# Nanobody mutants at the surface of (S)-2-hydroxypropylphosphonic acid epoxidase

Target, (S)-2-hydroxypropylphosphonic acid epoxidase: MADNNKLAERLKQQREQKELDIAQLSKQSGLSTEQIKKLEEGSLAPSLAPLIKIARGLGVRLGTLLDDDPGLSPAVVRGEESEKVVRFSGNSKAARESELDFTSLASEKKDRHMEPFIISVKYSDSVDRCLSSHEGEEFIYVLEGDIEIDYGKHKYSLSKSDSIYYDSIVPHNVHAMGRDAKILAVVYTPF

Starting nanobody binder, numbered sequentially along the chain: QVQLQESGGGLVQAGGSLRLSCAASGSTDFIIKMGWYRQAPGKEREFVAGITFDGRTKYADSVKGRFTISRDNDTVYLQMNSLKPEDTAVYYCAALIFGVEGGSFLSQYWGQGTQVTVSS

All structures and binding outcomes reported here were computed, and none was measured in an experiment.

## CDR1 and CDR2 near target Phe117 and Arg112

Ile32→Tyr replaced a CDR1 residue that only grazed target Phe117. The modelled interface improved, and the mutant became the parent sequence. Tyr32 packed against target Glu115 and Phe117 and hydrogen-bonded to Glu115. An aromatic ring tipped with a hydroxyl probably suited a site where a hydrophobic surface adjoins a carboxylate.

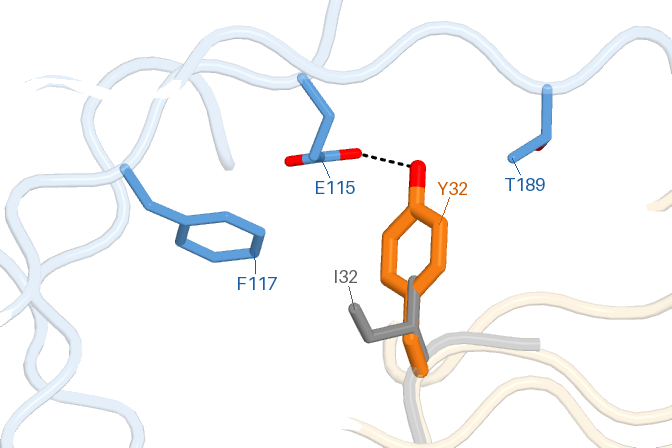
Ile32→Tyr beside target Glu115, Phe117 and Thr189, with the old side chain in gray, the new one in orange and target residues in blue. Only one of the repeated predictions is pictured each time, with dashes for its possible hydrogen bonds; a bond that most other predictions lack is treated as absent in the text.

Phe53→Lys + Asp54→Ser + Arg56→Asp altered CDR2. Phe53 had packed on target Phe117, Asp54 had formed a salt bridge with target Arg112, and Arg56 had lain against target Lys110 and Arg112 despite their like charge. The mutant was predicted to bind far worse and was dropped. The binder shifted, and neither Lys53 nor Ser54 held a contact. Asp56 paired with target Arg112, but this apparently could not replace the aromatic packing and the original bridge.

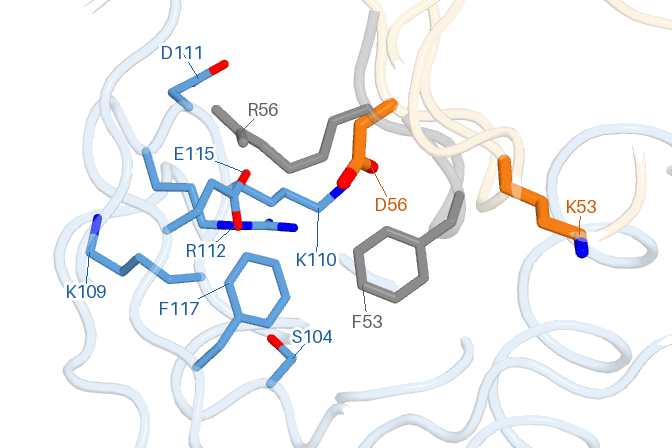
Arg56→Asp and Phe53→Lys with target Lys110, Arg112, Glu115 and Phe117.

## CDR3 and its neighbouring loops

Gly99→Ala + Leu106→Trp + Ser107→Ile changed CDR3, where Gly99 had brushed target Leu100, Leu106 had packed on target His134, and Ser107 had hydrogen-bonded to target Ser132. The modelled interface deteriorated, so the parent sequence stayed. Trp106 reached target Phe117, His134 and Val187, while Ala99 and Ile107 contributed little. Binder Phe30 and Phe98 both lost target Phe117, suggesting that the bulky indole displaced existing contacts.

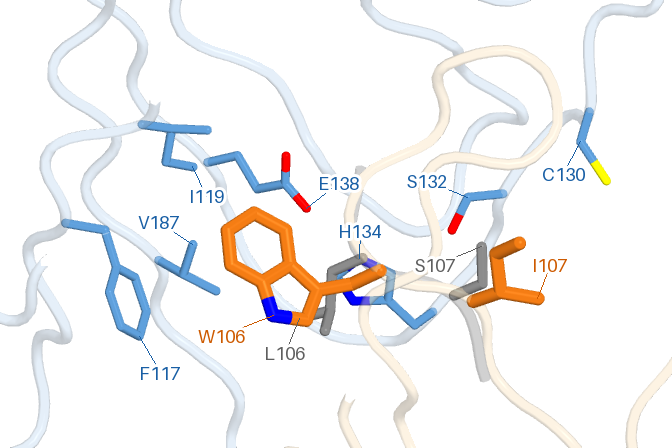
Leu106→Trp and Ser107→Ile with target Phe117, Ser132, His134 and Val187.

Asp54→Ser + Val100→Arg removed the CDR2 salt bridge to target Arg112 and replaced a CDR3 valine that had no stable contact. Predicted binding was much worse, and neither mutation was kept. The binder moved, Ser54 was disengaged, and Arg100 only skimmed target Ser98 and Leu100. Binder Phe30 and Tyr32 also left target Phe117. The missing bridge, shared with the earlier CDR2 mutant, was a plausible cause.

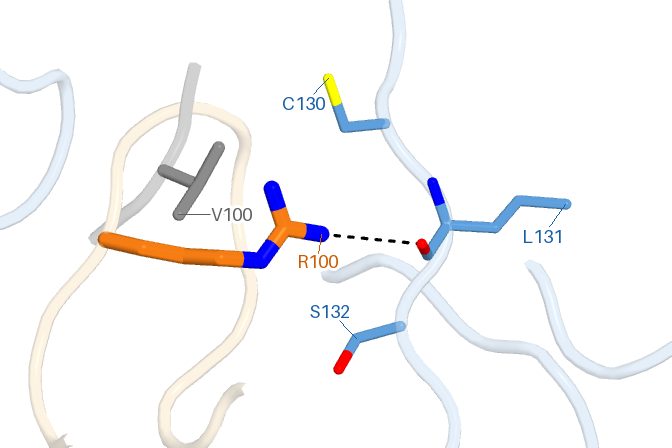
Val100→Arg with target Cys130, Leu131 and Ser132.

In CDR3, Ser104→Ala + Phe105→Leu replaced a loosely engaged serine and a ring nestled among target Ile119, Glu138, Ile140, Val174, Ile183 and Ala185. The modelled interface was about as good as before, and the parent sequence was retained. Leu105 touched this largely hydrophobic pocket only lightly, but the backbone of Ala104 hydrogen-bonded to that of target Val174. The gain may have offset the looser fit.

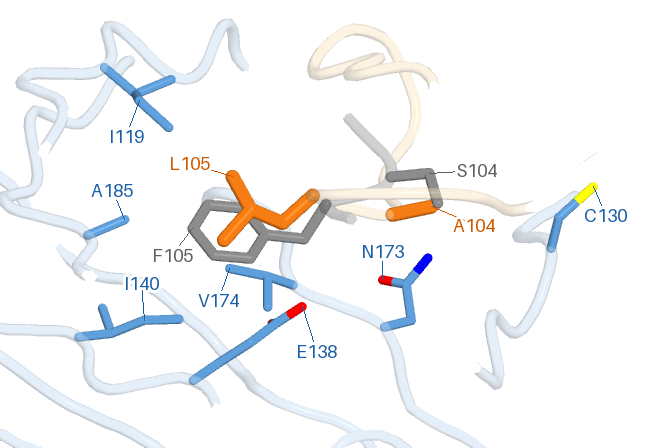
Phe105→Leu and Ser104→Ala with target Ile119, Glu138, Ile140 and Val174.

Asp29→Glu + Asp54→Met + Phe98→Leu spanned the three CDRs. Asp29 had lain loosely by target Arg87 to Ser89, Asp54 had paired with target Arg112, and Phe98 had packed on target Phe102 and Phe117. The modelled interface deteriorated sharply, and the mutant was discarded. Glu29 and Met54 found no lasting partner, and Leu98 kept only target Phe102. Losing the charge pair, the ring's reach, or both could account for the result.

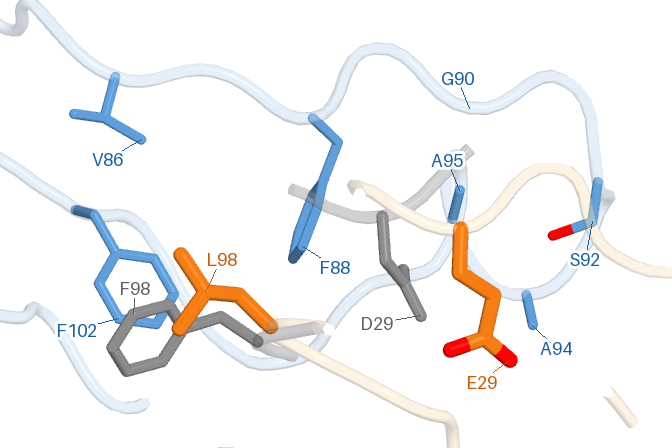
Phe98→Leu and Asp29→Glu with target Val86, Phe88 and Phe102.

## The faces around target Phe88 and Phe102

Phe30→Arg + Arg56→Ser + Leu96→Ile also changed one residue per CDR. Phe30 had packed on target Val85, Arg87, Phe102 and Phe117, Arg56 on target Lys110 and Arg112, and Leu96 on target His134 and Thr189. This mutant was predicted to bind worse and was not adopted. In a shifted pose, Arg30 and Ser56 made only glancing contacts, and Ile96 traded target His134 for Phe191. The arginine appeared to gain nothing in return for the lost ring.

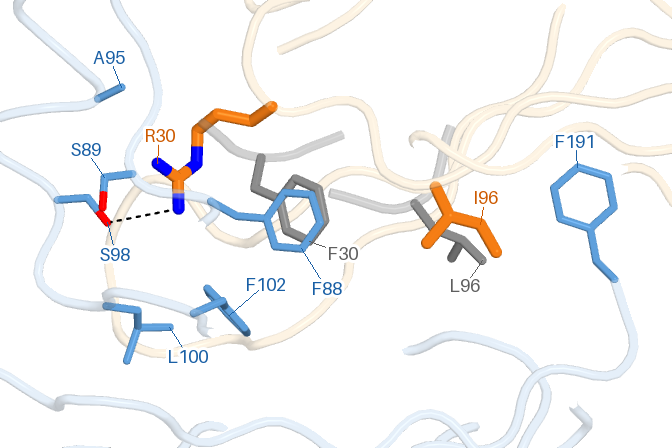
Phe30→Arg and Leu96→Ile with target Phe88, Ser98, Phe102 and Phe191.

Phe30→Arg + Arg56→Ser + Ser104→Gly gave up the same CDR1 and CDR2 contacts, along with a CDR3 serine lying lightly on target Cys130, Ser132 and Asn173. The modelled interface deteriorated, leaving the parent sequence in place. The binder again moved, Arg30 rested on target Ala95, and Ser56 and Gly104 made little contact. The mutations shared with the previous mutant were the likelier cause, although their effects could not be separated.

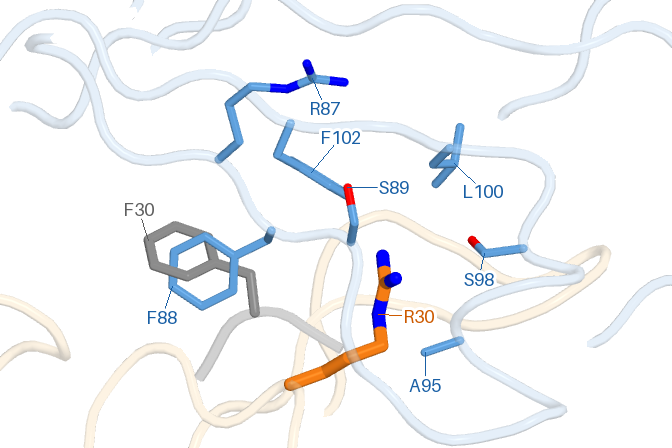
Phe30→Arg with target Phe88, Ala95, Leu100 and Phe102.

Phe53→Tyr + Gly103→Gln + Ser104→Gly modified the CDR2 ring on target Phe117 and two CDR3 residues loosely placed near target Asn173. The combination was predicted to bind better and became the parent sequence. Tyr53 kept target Phe117, added Val86 and hydrogen-bonded to Arg112, whereas Gln103 and Gly104 remained peripheral. Adding a hydroxyl while preserving the ring was the most visible gain, though a change in CDR3 flexibility may have contributed.

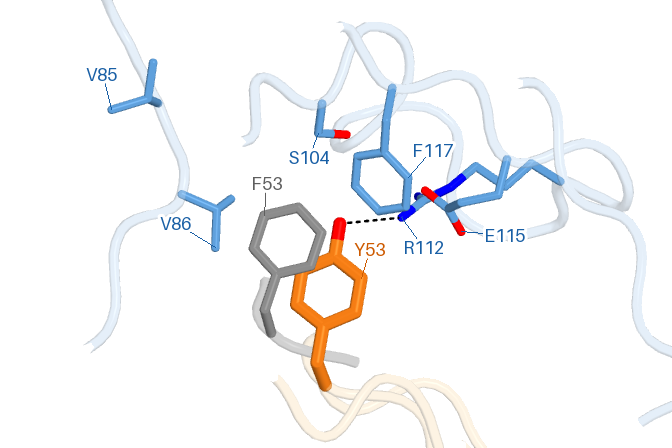
Phe53→Tyr with target Val86, Arg112, Glu115 and Phe117.

Thr28→Asn replaced a CDR1 residue hydrogen-bonded to target Asn91. Predicted binding was essentially unchanged, and Thr28 stayed. Asn28 packed on target Ala94 instead, so the original hydrogen bond seemed dispensable.

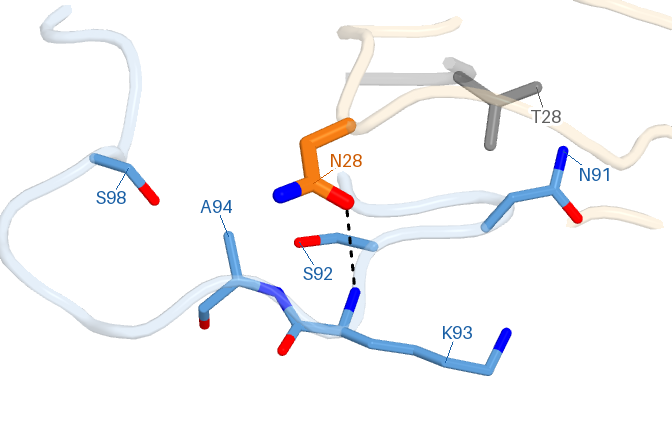
Thr28→Asn with target Asn91, Ser92 and Ala94.

Phe30→Arg + Lys58→Arg altered the CDR1 ring, now on target Val86, Phe102 and Phe117, and a CDR2 lysine bonded to the backbone of target Pro190. The modelled interface deteriorated, and the mutant was set aside. Arg58 kept that bond and added target His113 and Phe191, but Arg30 had no steady partner. As the binder shifted, its Tyr32 and Tyr53 left target Phe117. Uncompensated loss of aromatic packing probably outweighed the gains.

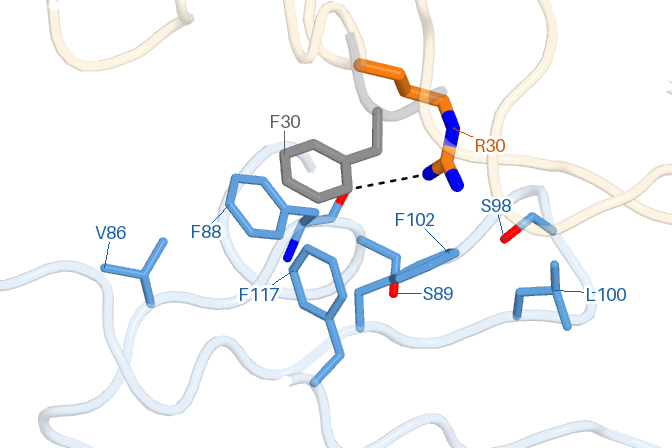
Phe30→Arg with target Val86, Phe88, Phe102 and Phe117.

## CDR3 along target Ser132 and the Ser98 to Leu100 segment

Leu106→Ser + Ser107→Lys replaced the CDR3 residues that packed on target His134 and hydrogen-bonded to target Ser132, respectively. The mutant was predicted to bind far worse and went no further. Ser106 hydrogen-bonded to both target residues, while Lys107 hardly engaged. In CDR2, binder Tyr53 lost target Val86 and Phe117. The new polar contacts seemed a poor substitute for leucine packing.

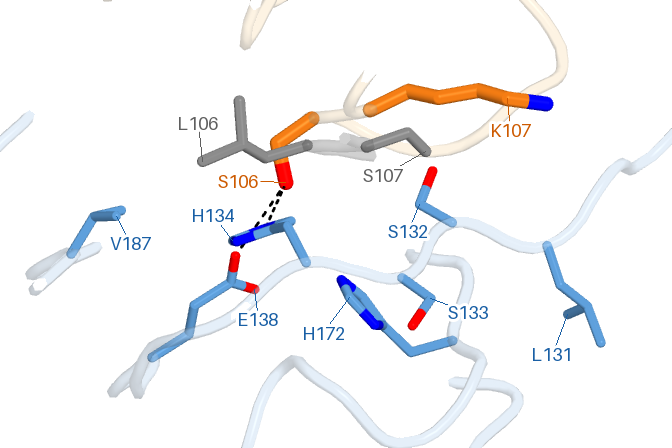
Leu106→Ser and Ser107→Lys with target Leu131, Ser132 and His134.

Phe30→Arg + Glu101→Val + Phe105→Leu removed the CDR1 ring from target Val86, Phe102 and Phe117, a CDR3 glutamate from the fringe of target Lys122 and Ser124, and the CDR3 ring from the target's Ile119 pocket. The modelled interface improved, making this the parent sequence.

In a new pose, Arg30 formed a salt bridge with target Glu99 and bonded to the backbones of target Phe88 and Leu100. Val101 packed on target Ser98 and Val127, and Leu105 occupied the pocket. Backbone hydrogen bonds joined binder Gly99, Val101 and Gln103 to target Leu100, Ser98 and Val174, respectively. Unlike in earlier mutants, Arg30 had an acidic partner, perhaps because the CDR3 mutations allowed the loop to settle differently. No single mutation could be credited.

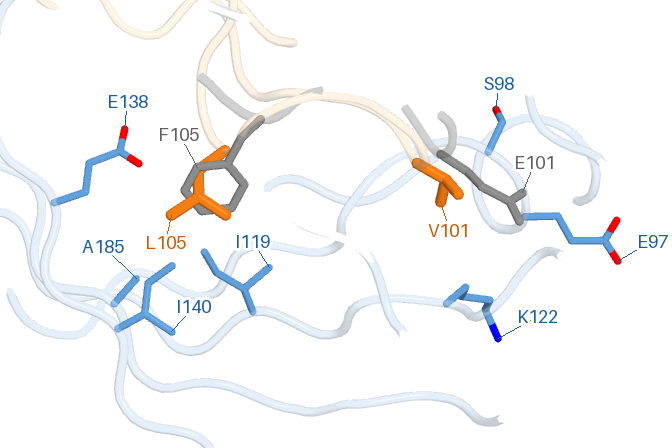
Phe105→Leu and Glu101→Val with target Ser98, Ile119, Lys122 and Ile140.

Lys33→Ala + Asp54→Ala + Val101→Pro affected a CDR1 lysine bonded to target Thr189 and Phe191, the CDR2 bridge to target Arg112, and the CDR3 backbone pairing with target Ser98. A large deterioration of the modelled interface followed, and the parent sequence stood. The new residues retained only packing, on target Phe191, Arg112 and Ser98, respectively, and binder Arg30 lost target Glu99. Proline lacks a backbone NH and may have disrupted the pairing, compounding the loss of the Asp54 charge.

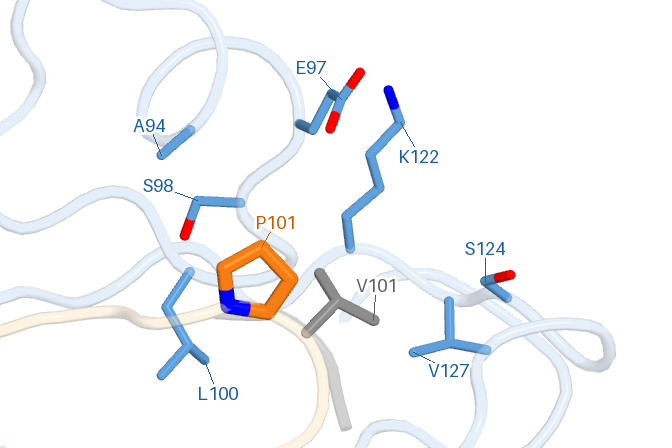
Val101→Pro with target Ser98, Leu100 and Val127.

Leu96→Ile + Phe98→Asn + Gly99→His changed the start of CDR3. Leu96 had packed on target His134 and Thr189, Phe98 had lain among target Phe88, Phe102 and Phe117, and Gly99 had paired with the backbone of target Leu100. Predicted binding was far worse, and the mutant was rejected. Ile96 lost target His134, Asn98 lost target Phe117, and His99 lost the backbone bond. Binder Arg30 also gave up its salt bridge. A small polar amide was probably ill suited to this aromatic cluster.

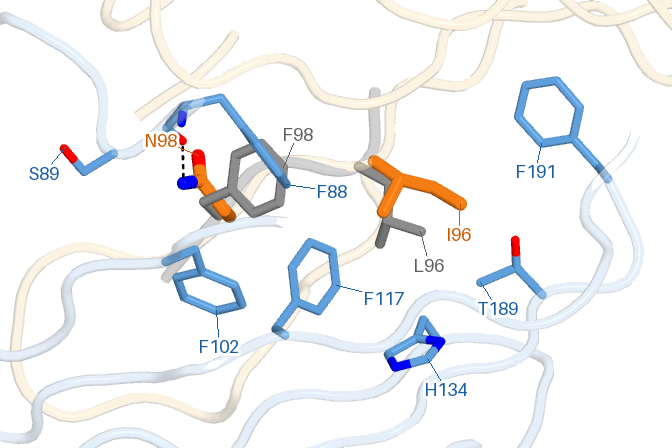
Phe98→Asn and Leu96→Ile with target Phe88, Phe102, Phe117 and His134.

## The regions around target Phe191, Glu135 and Glu99

Lys33→Gly + Val100→Arg removed the CDR1 side chain bonded to target Thr189 and Phe191 and replaced a CDR3 valine now packed on target Glu99. The mutant was predicted to bind better and became the parent sequence. Arg100 formed a salt bridge with target Glu99 and hydrogen-bonded to target Ser98. Gly33 made little contact, but binder Tyr32 regained target Phe117 and framework Tyr37 bonded to target Glu135. Arginine at position 100 had found no such partners alongside Asp54→Ser, so its value probably depended on the pose. Removing the lysine may also have made room for closer approach.

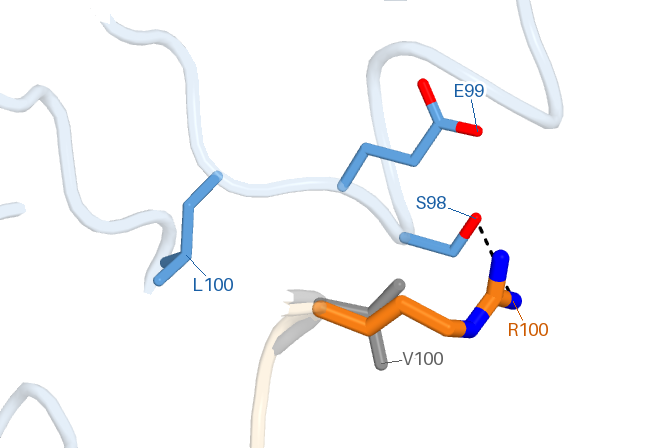
Val100→Arg with target Ser98, Glu99 and Leu100.

Tyr53→Asn + Ala94→Arg + Leu96→Phe altered CDR2 and the base of CDR3. Tyr53 had engaged target Phe88 and Arg112, Ala94 had grazed target Phe191, and Leu96 had packed on target His134, Thr189 and Phe191. The modelled interface deteriorated, and the mutations were not kept. Arg94 gained a salt bridge with target Glu135, but Asn53 only brushed target Phe88 and Phe96 lost target Thr189. The new charge pair apparently did not repay the lost packing.

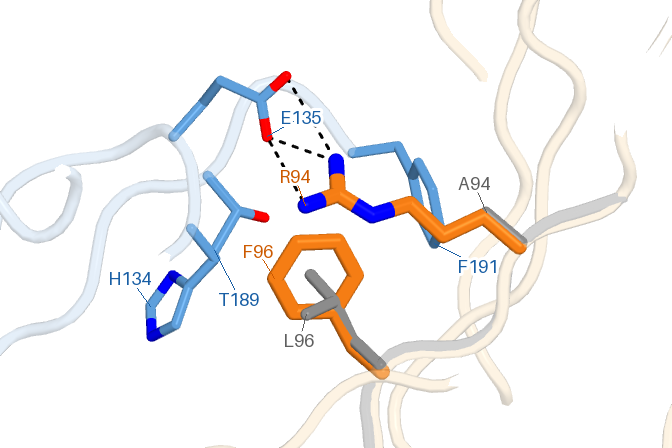
Leu96→Phe and Ala94→Arg with target His134, Glu135, Thr189 and Phe191.

Gly99→Ala added a methyl group to the CDR3 residue paired with the backbone of target Leu100. The modelled interface was comparable, and Gly99 was retained. Ala99 preserved the pairing, suggesting room for a small side chain. Binder Ser107 lost its bond to target Ser132 at no evident cost.

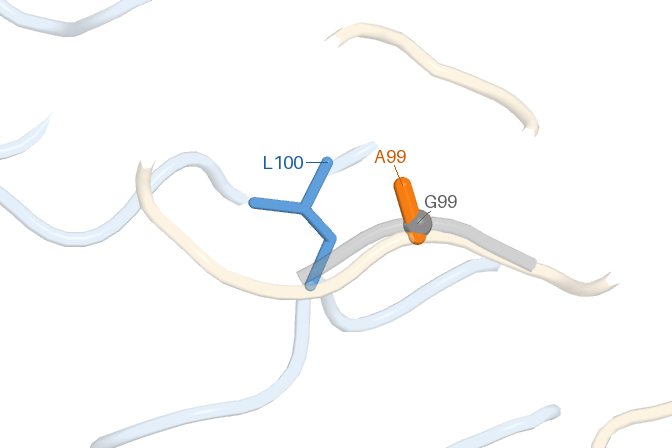
Gly99→Ala with target Leu100.

## The complex and its preferences

The best design carried Phe30→Arg + Ile32→Tyr + Lys33→Gly + Phe53→Tyr + Val100→Arg + Glu101→Val + Gly103→Gln + Ser104→Gly + Phe105→Leu. It was predicted to bind far better than the starting nanobody, with a confidently modelled interface.

Final sequence: QVQLQESGGGLVQAGGSLRLSCAASGSTDRIYGMGWYRQAPGKEREFVAGITYDGRTKYADSVKGRFTISRDNDTVYLQMNSLKPEDTAVYYCAALIFGRVGQGLLSQYWGQGTQVTVSS

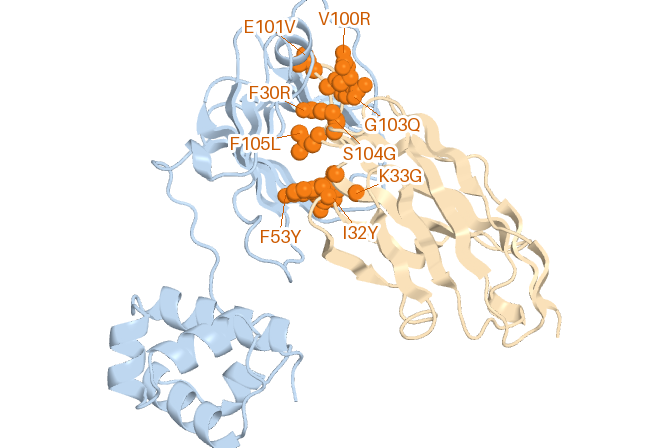
The whole final complex, with the target in pale blue, the binder in pale orange and side chains that differ from the start as orange spheres.

The predictions favored aromatic binder residues against target Phe88, Phe102 and Phe117: Phe98, and tyrosines at 32 and 53, whose hydroxyls could reach nearby charged groups. They also favored Asp54 opposite target Arg112, since every mutant lacking it fared far worse, although it was never changed alone. Arginines at binder positions 30 and 100 were favored only in the pose where they could pair with target Glu99.

Elsewhere in CDR3, the models favored leucines at 96 and 106 against target His134, and leucine or phenylalanine at 105 in the pocket lined by target Ile119, Ile140 and Val174. Backbone pairing with target Ser98 and Leu100 went with a small residue at binder position 99 and valine at 101. Mutants that put proline at 101, removed the rings at 53 or 98, or replaced Arg56, Leu96 or Leu106 were disfavored, though each carried other mutations. The predictions thus argued against giving up established packing or the bridge to target Arg112 for an isolated new polar contact.